Scientist: The target is aminodeoxychorismate/anthranilate synthase component II from Flavobacteriales: MQQILLIDNFDSFTYNVKHYLTSLGAQVQVVRNNVEILNLSDYDKIVLSPGPGLPADAGRMMSLIREIGGEIPVLGICLGMQAISVHLGGEIFNQENVKHGVQESVSCGDSELFRGLPNEIEVGLYHSWAVKEHSNYSVTARSASGAIMAIENTEQKLYGVQFHPESIMTPNGMEILENFLRLR

The starting binder is a nanobody: QVQLQESGGGLVQAGGSLRLSCAASGTFSIIIAMGWYRQAPGKEREFVATIFREGITNYADSVKGRFTISRDNAKNTVYLQMNSLKPEDTAVYYCAVQARLPSSKRGSSSYWGQGTQVTVSS

Modelled complex:
């Protein structure tokens, strides 16, 4: 049974993420982003929740990613993906049109997160910030307009999705979370 | 495979109340989550509320304290009690469910209702 640390960025959807992970057979401990983690070796994987604002303002999340140092897999959701991008030297920017409660089609690239899924999936979006391309991570999914929807750096075991796998608007979301749990 | 039947919409004065319901039928082993979304004319569909099988609930900030989601697991039915309605609550309300099918080894599927109109007059 996998031990998952779920970092809550004060987001109303954090407990939806916990619920899906638990239904997939994981043991999940939810910890707010402002709490110090004393023993990372207690956890098999880490999930970074959605949340308001910018990665730099999300408590200890940025320092936690540095402390993990590529030792265990990390999945960043929405704000969490943006944090991974910034950690890897990338940039985020504010979009002119906020994507709140919108369902869009996304093209999936070559990634273990999308194993067994169709080439295109529907996803729920609730964000106004986006990430730019950067040499330190691969883009693994894009919207039809070309917006970055997933990134990864497999050497550092960092995976990010811009969309919300925990949303009913993302039908394949549970499969994506299951694929994350199966990472080695 | 899963069919959703919404009811309870209508016309109401500002400050009034309505209760929406949505019954799920068809072939499924378990309904993991049920929820409500809404779409006003010229706007994108937005999240309203969700409820999990265990009773855990989430609400959009715009409806917290005014709307209450509940479910009856025996009837596979979700309800949305909408109190203190405002003109800005006017929208088509869509029921959504996430269900696992009996033959599925992994994952789930999402199903949507046809929508029910809620109109709040000032």
């Amino acid at each position: 049974m996998q031990q998952i640390l779920l970092i809550d960025n004060f987001d109303s959807f954090t407990y939806n993420v916990k619920h899906y992970l638990t239904s997939l057979g994981a043991q999940v401990q939810v910890v707010r982003n402002n709490v110090e983690i004393l023993n990372l070796s207690d956890y098999d994987k880490i999930v970074l929740s959605p949340g308001p604002g910018l990665p730099a303002d999300a408590g200890r999340m940025m320092s936690l990613i540095r402390e993990i140092g590529g030792e265990i897999p990390v999945l960043g959701i929405c704000l969490g993906m943006q944090a991974i991008s910034v950690h890897l030297g990338g940039e985020i920017f504010n979009q002119e049109n906020v994507k709140h409660g919108v369902q869009e089609s996304v093209s999936c690239g070559d990634s273990e997160l999308f194993r067994g899924l169709p080439n295109e999936i529907e996803v729920g979006l609730y964000h106004s910030w986006a990430v730019k391309e950067h040499s330190n991570y691969s883009v693994t999914a894009r919207s039809a307009s070309g917006a970055i929807m997933a990134i990864e750096n497999t050497e550092q075991k960092l995976y990010g999705v811009q969309f919300h796998p925990e949303s009913i608007m993302t039908p394949n979301g549970m499969e994506i979370l299951e694929n994350f749990l199966r990472l080695r | 495979q899963v069919q959703l039947q919404e009811s309870g919409g209508g016309l109401v004065q500002a400050g009034g109340s309505l209760r929406l319901s949505c019954a799920a039928s068809g072939t499924f082993s378990i309904i993991i989550a049920m929820g409500w979304y809404r779409q006003a004319p010229g706007k994108e569909r937005e999240f309203v509320a969700t409820i999990f099988r265990e009773g855990i609930t989430n609400y959009a900030d715009s409806v917290k304290g005014r709307f209450t989601i509940s479910r009856d697991n025996a009837k596979n039915t979700v309800y949305l009690q909408m109190n203190s309605l405002k003109p800005e609550d006017t929208a088509v309300y869509y029921c959504a469910v996430q269900a696992r099918l009996p033959s599925s080894k992994r994952g789930s599927s999402s199903y949507w209702g046809q929508g029910t109109q809620v109109t709040v007059s000032s």

Where does it sit?

Colleague: All the structures and binding effects here are computed, not measured. Numbering runs sequentially along each chain, with no antibody scheme. The binder's CDR2 lies against the target helix carrying N16, H19 and Y20. Its CDR3 and framework meet the target loop around I168, and CDR3 also reaches the helix bearing E175 and E178.

Scientist: For the first round, binder N58 in CDR2 hydrogen-bonds to target N16 and the S12 backbone. Is N58S worth making?

Colleague: Not for binding; little change is expected. Serine keeps the bond to target N16 and trades the S12 bond for packing against F13, which may explain the even result. We keep the starting design.

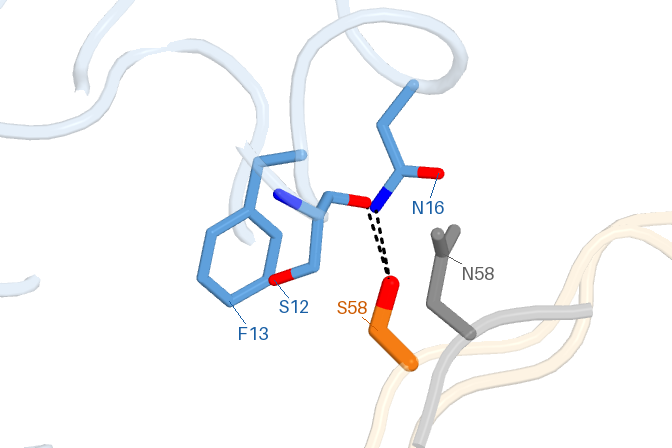
Binder N58S beside target S12, F13 and N16, with the old side chain gray, the new one orange and target residues blue. Only one of the repeated predictions is pictured each time, with dashes for its possible hydrogen bonds; only those that persist from model to model count as bonds in the text.

Scientist: Binder A96 in CDR3 rests against target I168. Can A96Y be regarded as beneficial?

Colleague: No, it is predicted to be detrimental. No reliable bound arrangement emerges, so I can only infer that an aromatic ring is too large for the space the methyl group occupies.

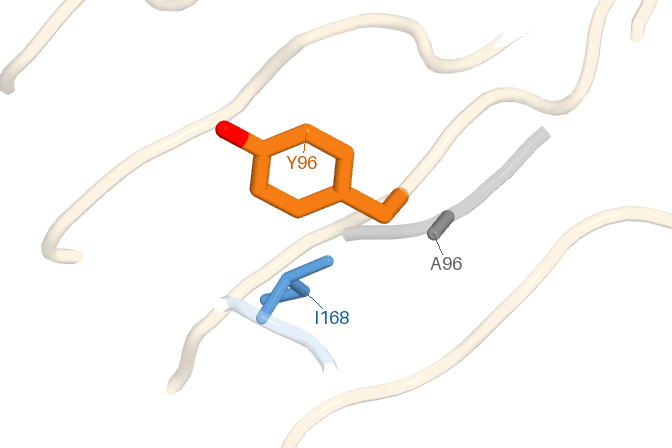
Binder A96Y beside target I168.

Scientist: Binder G35 in CDR1 just grazes target I168. What happens with G35K?

Colleague: Predicted binding goes down, and the binder's placement becomes uncertain. Lysine probably pushes a long, charged chain into a tight, hydrophobic spot.

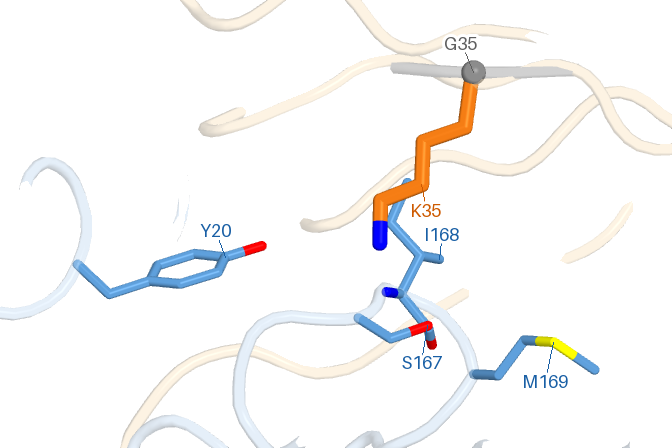
The G35K variant laid onto the earlier design's pose, with target Y20, S167, I168 and M169.

Scientist: Binder R106 in CDR3 forms a salt bridge with target E178 and hydrogen-bonds to N179 and the E175 backbone, though it lies near the target's positive R182. Does R106P leave binding unchanged?

Colleague: No, binding is predicted to fall, with no dependable pose. Proline cannot supply those polar contacts and may also bend the loop. That seems to outweigh any relief of charge repulsion.

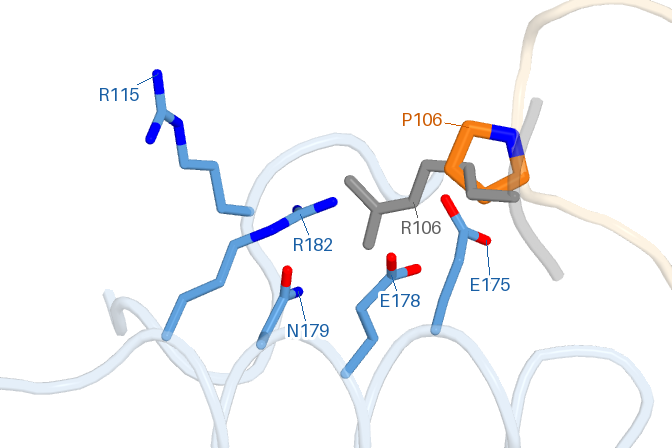
Binder R106P with target R115, E175, E178, N179 and R182.

Scientist: Back to binder N58 and its bonds to target S12 and N16. If I introduce N58F, does binding go down?

Colleague: Yes, it is expected to drop, and the complex is poorly defined. Asparagine and serine can both hydrogen-bond to target N16, whereas a phenyl ring cannot, so this position probably prefers something small and polar.

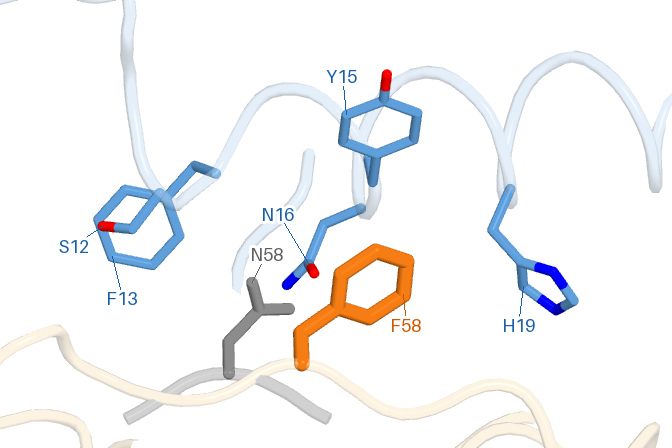
Binder N58F with target S12, F13, Y15, N16 and H19.

Scientist: Binder G107 in CDR3 makes only faint contact with target E175. Does G107H cost us anything?

Colleague: No, it brings a large predicted gain. Histidine lies against target E175 and hydrogen-bonds to it, while binder Y37 gains packing against target I168. The ring likely gives the glutamate a partner where glycine has no side chain to offer. This becomes the best design so far.

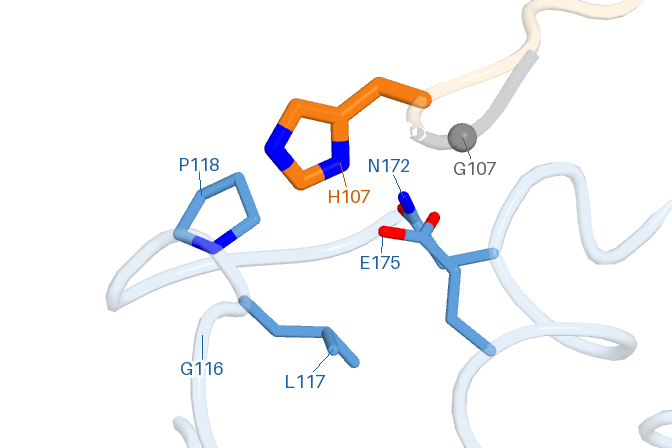
G107H, with the old binder laid onto the new pose, near target G116, L117, P118, N172 and E175.

Scientist: On that design, binder T50 in CDR2 brushes target N16. Is T50S worth it?

Colleague: Probably not; binding is predicted to fall. Serine only skims target N16 and I168, and binder Y37 loses a hydrogen bond to target S167. Threonine's methyl group may help hold neighboring side chains in place, so T50 stays.

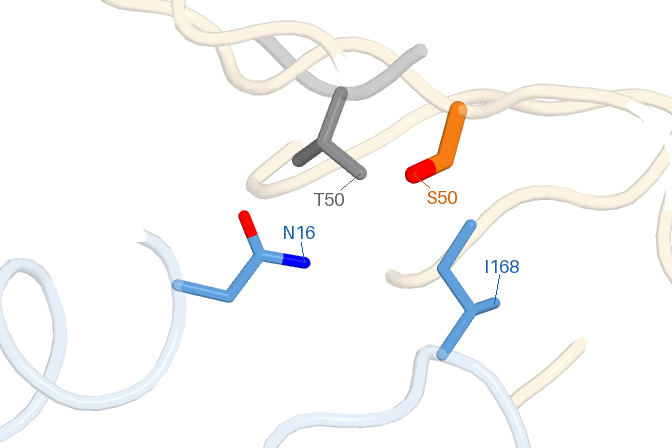
Binder T50S with target N16 and I168.

Scientist: Binder I56 in CDR2 leans on target H19. Would you count I56M as beneficial?

Colleague: Yes, the predicted benefit is large. Methionine keeps target H19 and reaches T22 as well. Binder E54 gains a hydrogen bond to target S23, and the binder's T57 backbone gains one to target H19. A longer, unbranched chain may let CDR2 settle along the helix. M56 is carried forward with H107.

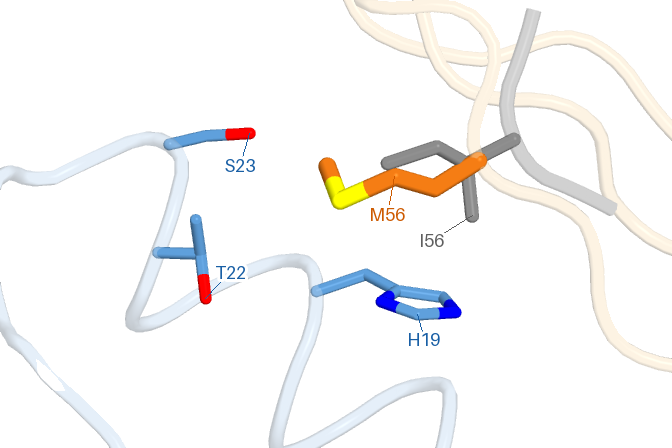
Binder I56M with target H19, T22 and S23.

Scientist: Binder F52 covers target N16, H19 and Y20, binder A96 meets target I168, and binder S108 grazes target P171 and N172. What happens in the F52Y/A96S/S108R variant?

Colleague: Predicted binding falls sharply, and no trustworthy pose remains. Adding hydroxyl groups at nonpolar packing positions could be costly, but this round cannot assign blame to any single edit. None is kept.

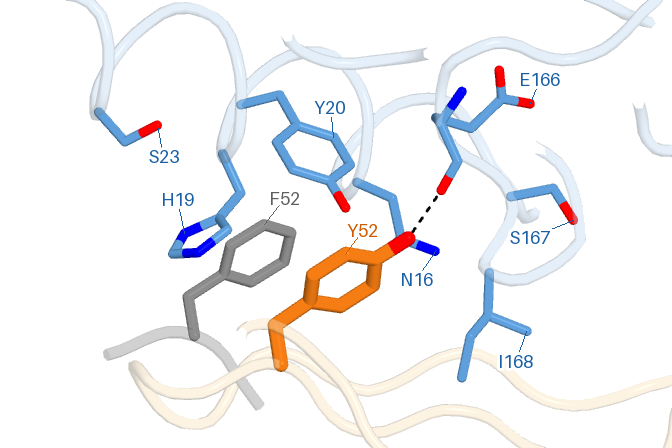
Binder F52Y amid target residues including N16, H19, Y20 and I168.

Scientist: Binder G35, S108 and S109 only lightly touch the target loop, at I168, P171 and N172. Does G35F/S108R/S109G leave binding unchanged?

Colleague: No, it goes down in the prediction. Binder F35 packs against target Y20 and I168, and binder R108 meets target M174 and forms a salt bridge with E178. However, binder G109 has no lasting contact, binder Y37 loses its bond to target S167, and binder H107 loses its packing against target E175. The new contacts may displace more useful ones, though the edits' effects cannot be separated. We set them aside.

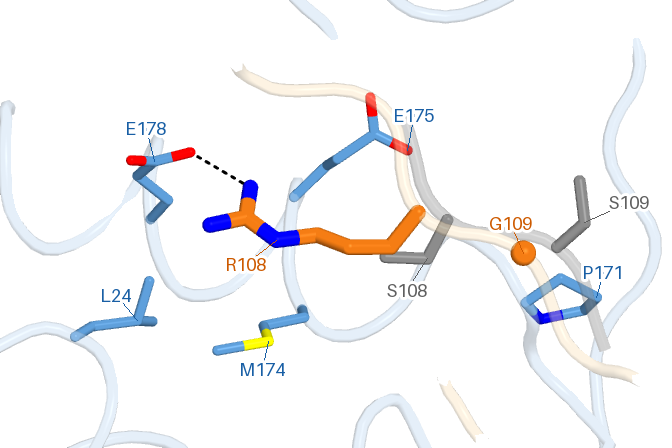
Binder S108R/S109G with target L24, P171, M174, E175 and E178.

Scientist: Binder S110 in CDR3 nestles against target I168 and P171 and hydrogen-bonds to the I168 backbone. If I introduce S110N, does binding go down?

Colleague: Yes, a steep drop is predicted, with no convincing placement. Asparagine can form hydrogen bonds too, so polarity alone appears insufficient. Serine's short reach probably matters.

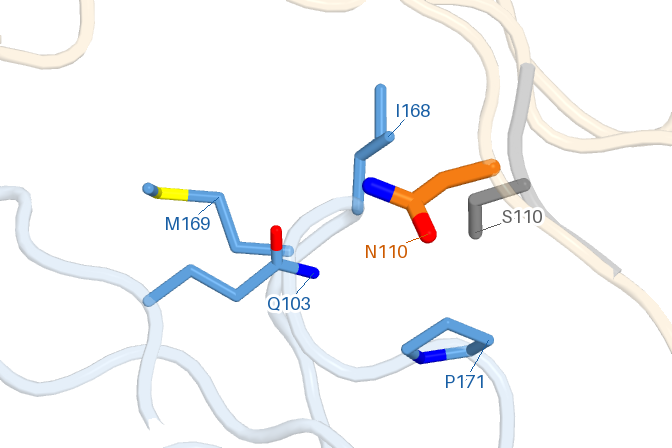
Binder S110N with target Q103, I168, M169 and P171.

Scientist: In the best design so far, binder N58 touches target Y15 as well as bonding to S12 and N16. Does N58S cost anything here?

Colleague: No, predicted binding holds about level. Serine keeps target Y15 and N16 but gives up S12. Binder H107 also loses its contacts with target E175, and binder R45 its packing against target M169. The contacts don't explain why those losses cost so little. The edit is not adopted in this round.

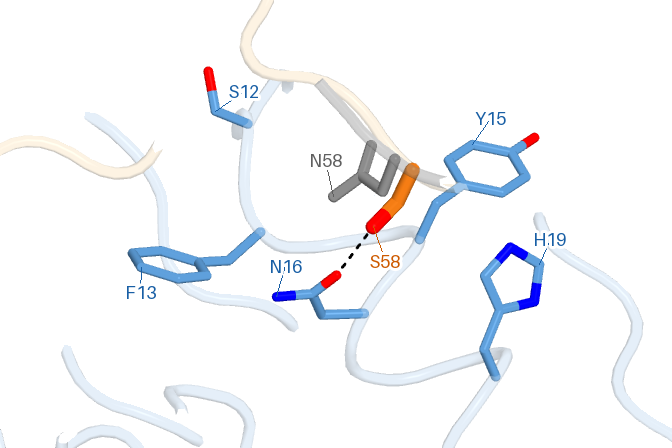
Binder N58S with target S12, F13, Y15, N16 and H19.

Scientist: Binder I32 in CDR1 now sits against target M174. Is I32V worthwhile?

Colleague: Probably not; weaker binding is expected. Valine scarcely reaches target Y20 and M174. Being a carbon shorter, it likely leaves a gap that isoleucine fills.

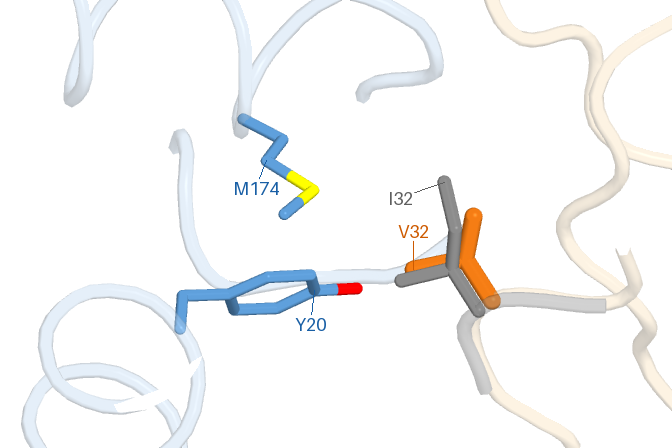
Binder I32V with target Y20 and M174.

Scientist: Binder S29 in CDR1 has no lasting target contact, binder N58 engages target S12, Y15 and N16, and binder S108 skims target P171 and N172. Can S29G/N58S/S108A be considered beneficial?

Colleague: Yes, binding is predicted to improve. Binder G29 still makes no stable contact, and binder S58 keeps target Y15 and N16. The binder's A108 backbone hydrogen-bonds to target E175, and binder F47 gains packing against target N16. Since N58S alone is about neutral, the gain probably involves the other edits, perhaps through a shift in CDR3, but neither is tested alone. All three join the best design so far.

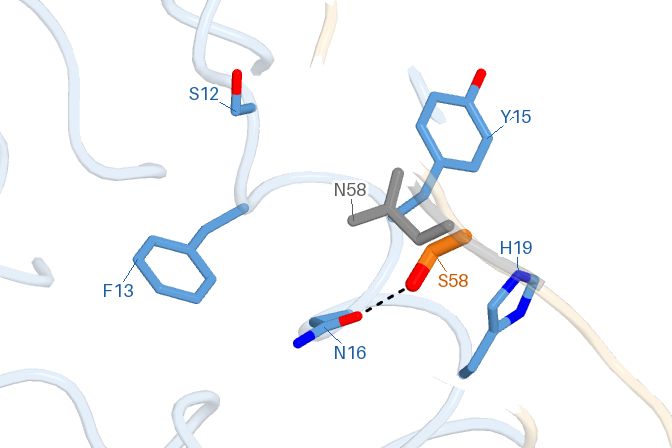
The N58S edit of the binder's S29G/N58S/S108A variant, with target S12, F13, Y15, N16 and H19.

Scientist: Binder E54 in CDR2 touches target S23 and hydrogen-bonds to it. What happens with E54T?

Colleague: Predicted binding stays about where it is. Threonine hardly reaches target S23, which suggests that bond adds little, perhaps because water can replace it. We keep E54.

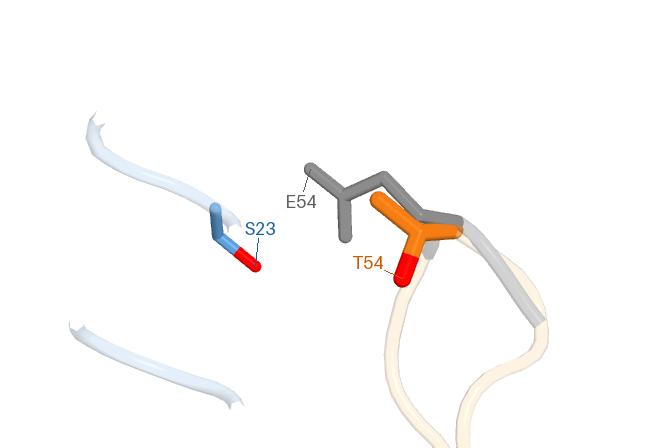
Binder E54T beside target S23.

Scientist: Binder M56 lies across target H19 and T22. Does M56Y leave binding unchanged?

Colleague: No, a large loss is predicted. Tyrosine packs against target Y15 and H19, leaving T22. Binder F47 loses its packing against target S12 and N16, and binder T50 loses a hydrogen bond to target N16. Contacts gained at target V102, I168 and M169 apparently don't compensate. The rigid ring may unseat the binder from the helix.

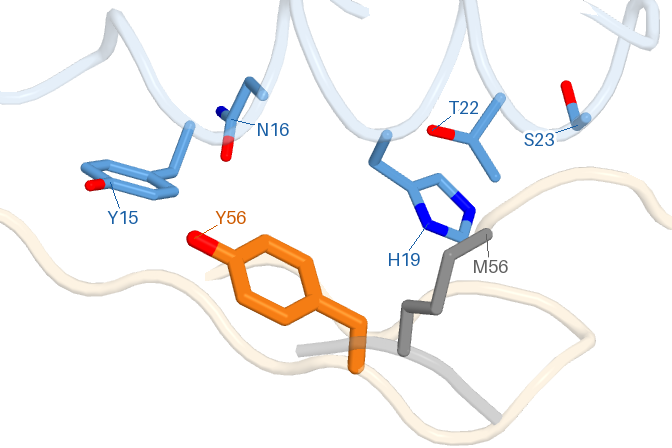
Binder M56Y with target Y15, N16, H19, T22 and S23.

Scientist: Binder S110 still contacts target I168 and P171 and bonds to the I168 backbone. If I introduce S110V, does binding go down?

Colleague: Yes, it is predicted to drop heavily. Valine keeps the packing but has no hydroxyl for the hydrogen bond. Binder T50 also loses its bond to target N16, and binder R106 its bonds to the target's R115 and E175 backbones. Together with S110N, this suggests the position needs both small size and a well-placed donor.

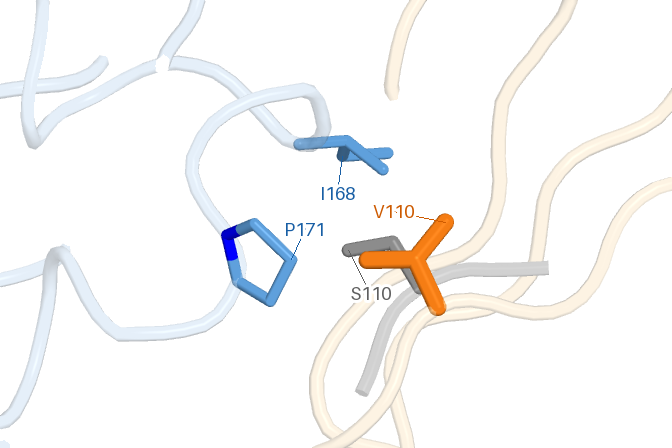
Binder S110V with target I168 and P171.

Scientist: Which design comes out best overall?

Colleague: The one carrying S29G/I56M/N58S/G107H/S108A, which has a confidently modelled interface and is predicted to bind far better than the start: QVQLQESGGGLVQAGGSLRLSCAASGTFGIIIAMGWYRQAPGKEREFVATIFREGMTSYADSVKGRFTISRDNAKNTVYLQMNSLKPEDTAVYYCAVQARLPSSKRHASSYWGQGTQVTVSS

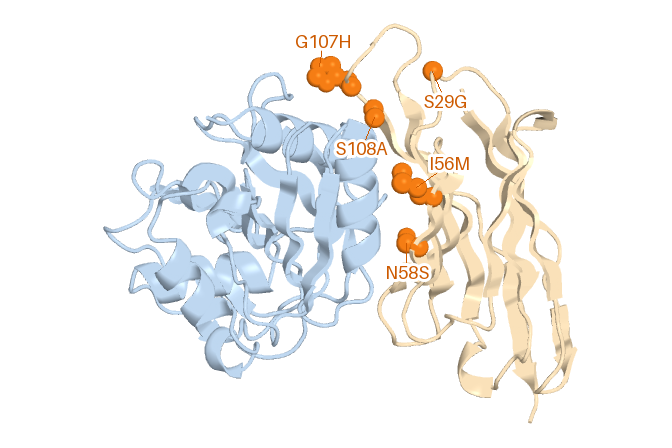
The whole final complex, with the target pale blue, the binder pale orange and side chains that differ from the start as orange spheres.

Scientist: So what does this target want from a binder?

Colleague: Along the target helix from F13 to S23, the predictions favor flexible methionine at binder position 56, threonine at 50, and asparagine or serine at 58. The binder's aromatic F47 and F52 supply packing there, though neither is varied alone, and position 54 tolerates threonine.

At the target's acidic E175 and E178, they favor hydrogen-bond donors and a complementary charge, supplied by binder R106 and H107, with the A108 backbone joining in.

Around target I168 and P171, they favor small binder residues, namely G35, A96 and especially S110, while target M174 is better met by isoleucine than valine at binder position 32. The predictions argue against adding bulk beside target I168 and, on the binder, against aromatic rings at 56 or 58, proline at 106, and asparagine or valine at 110.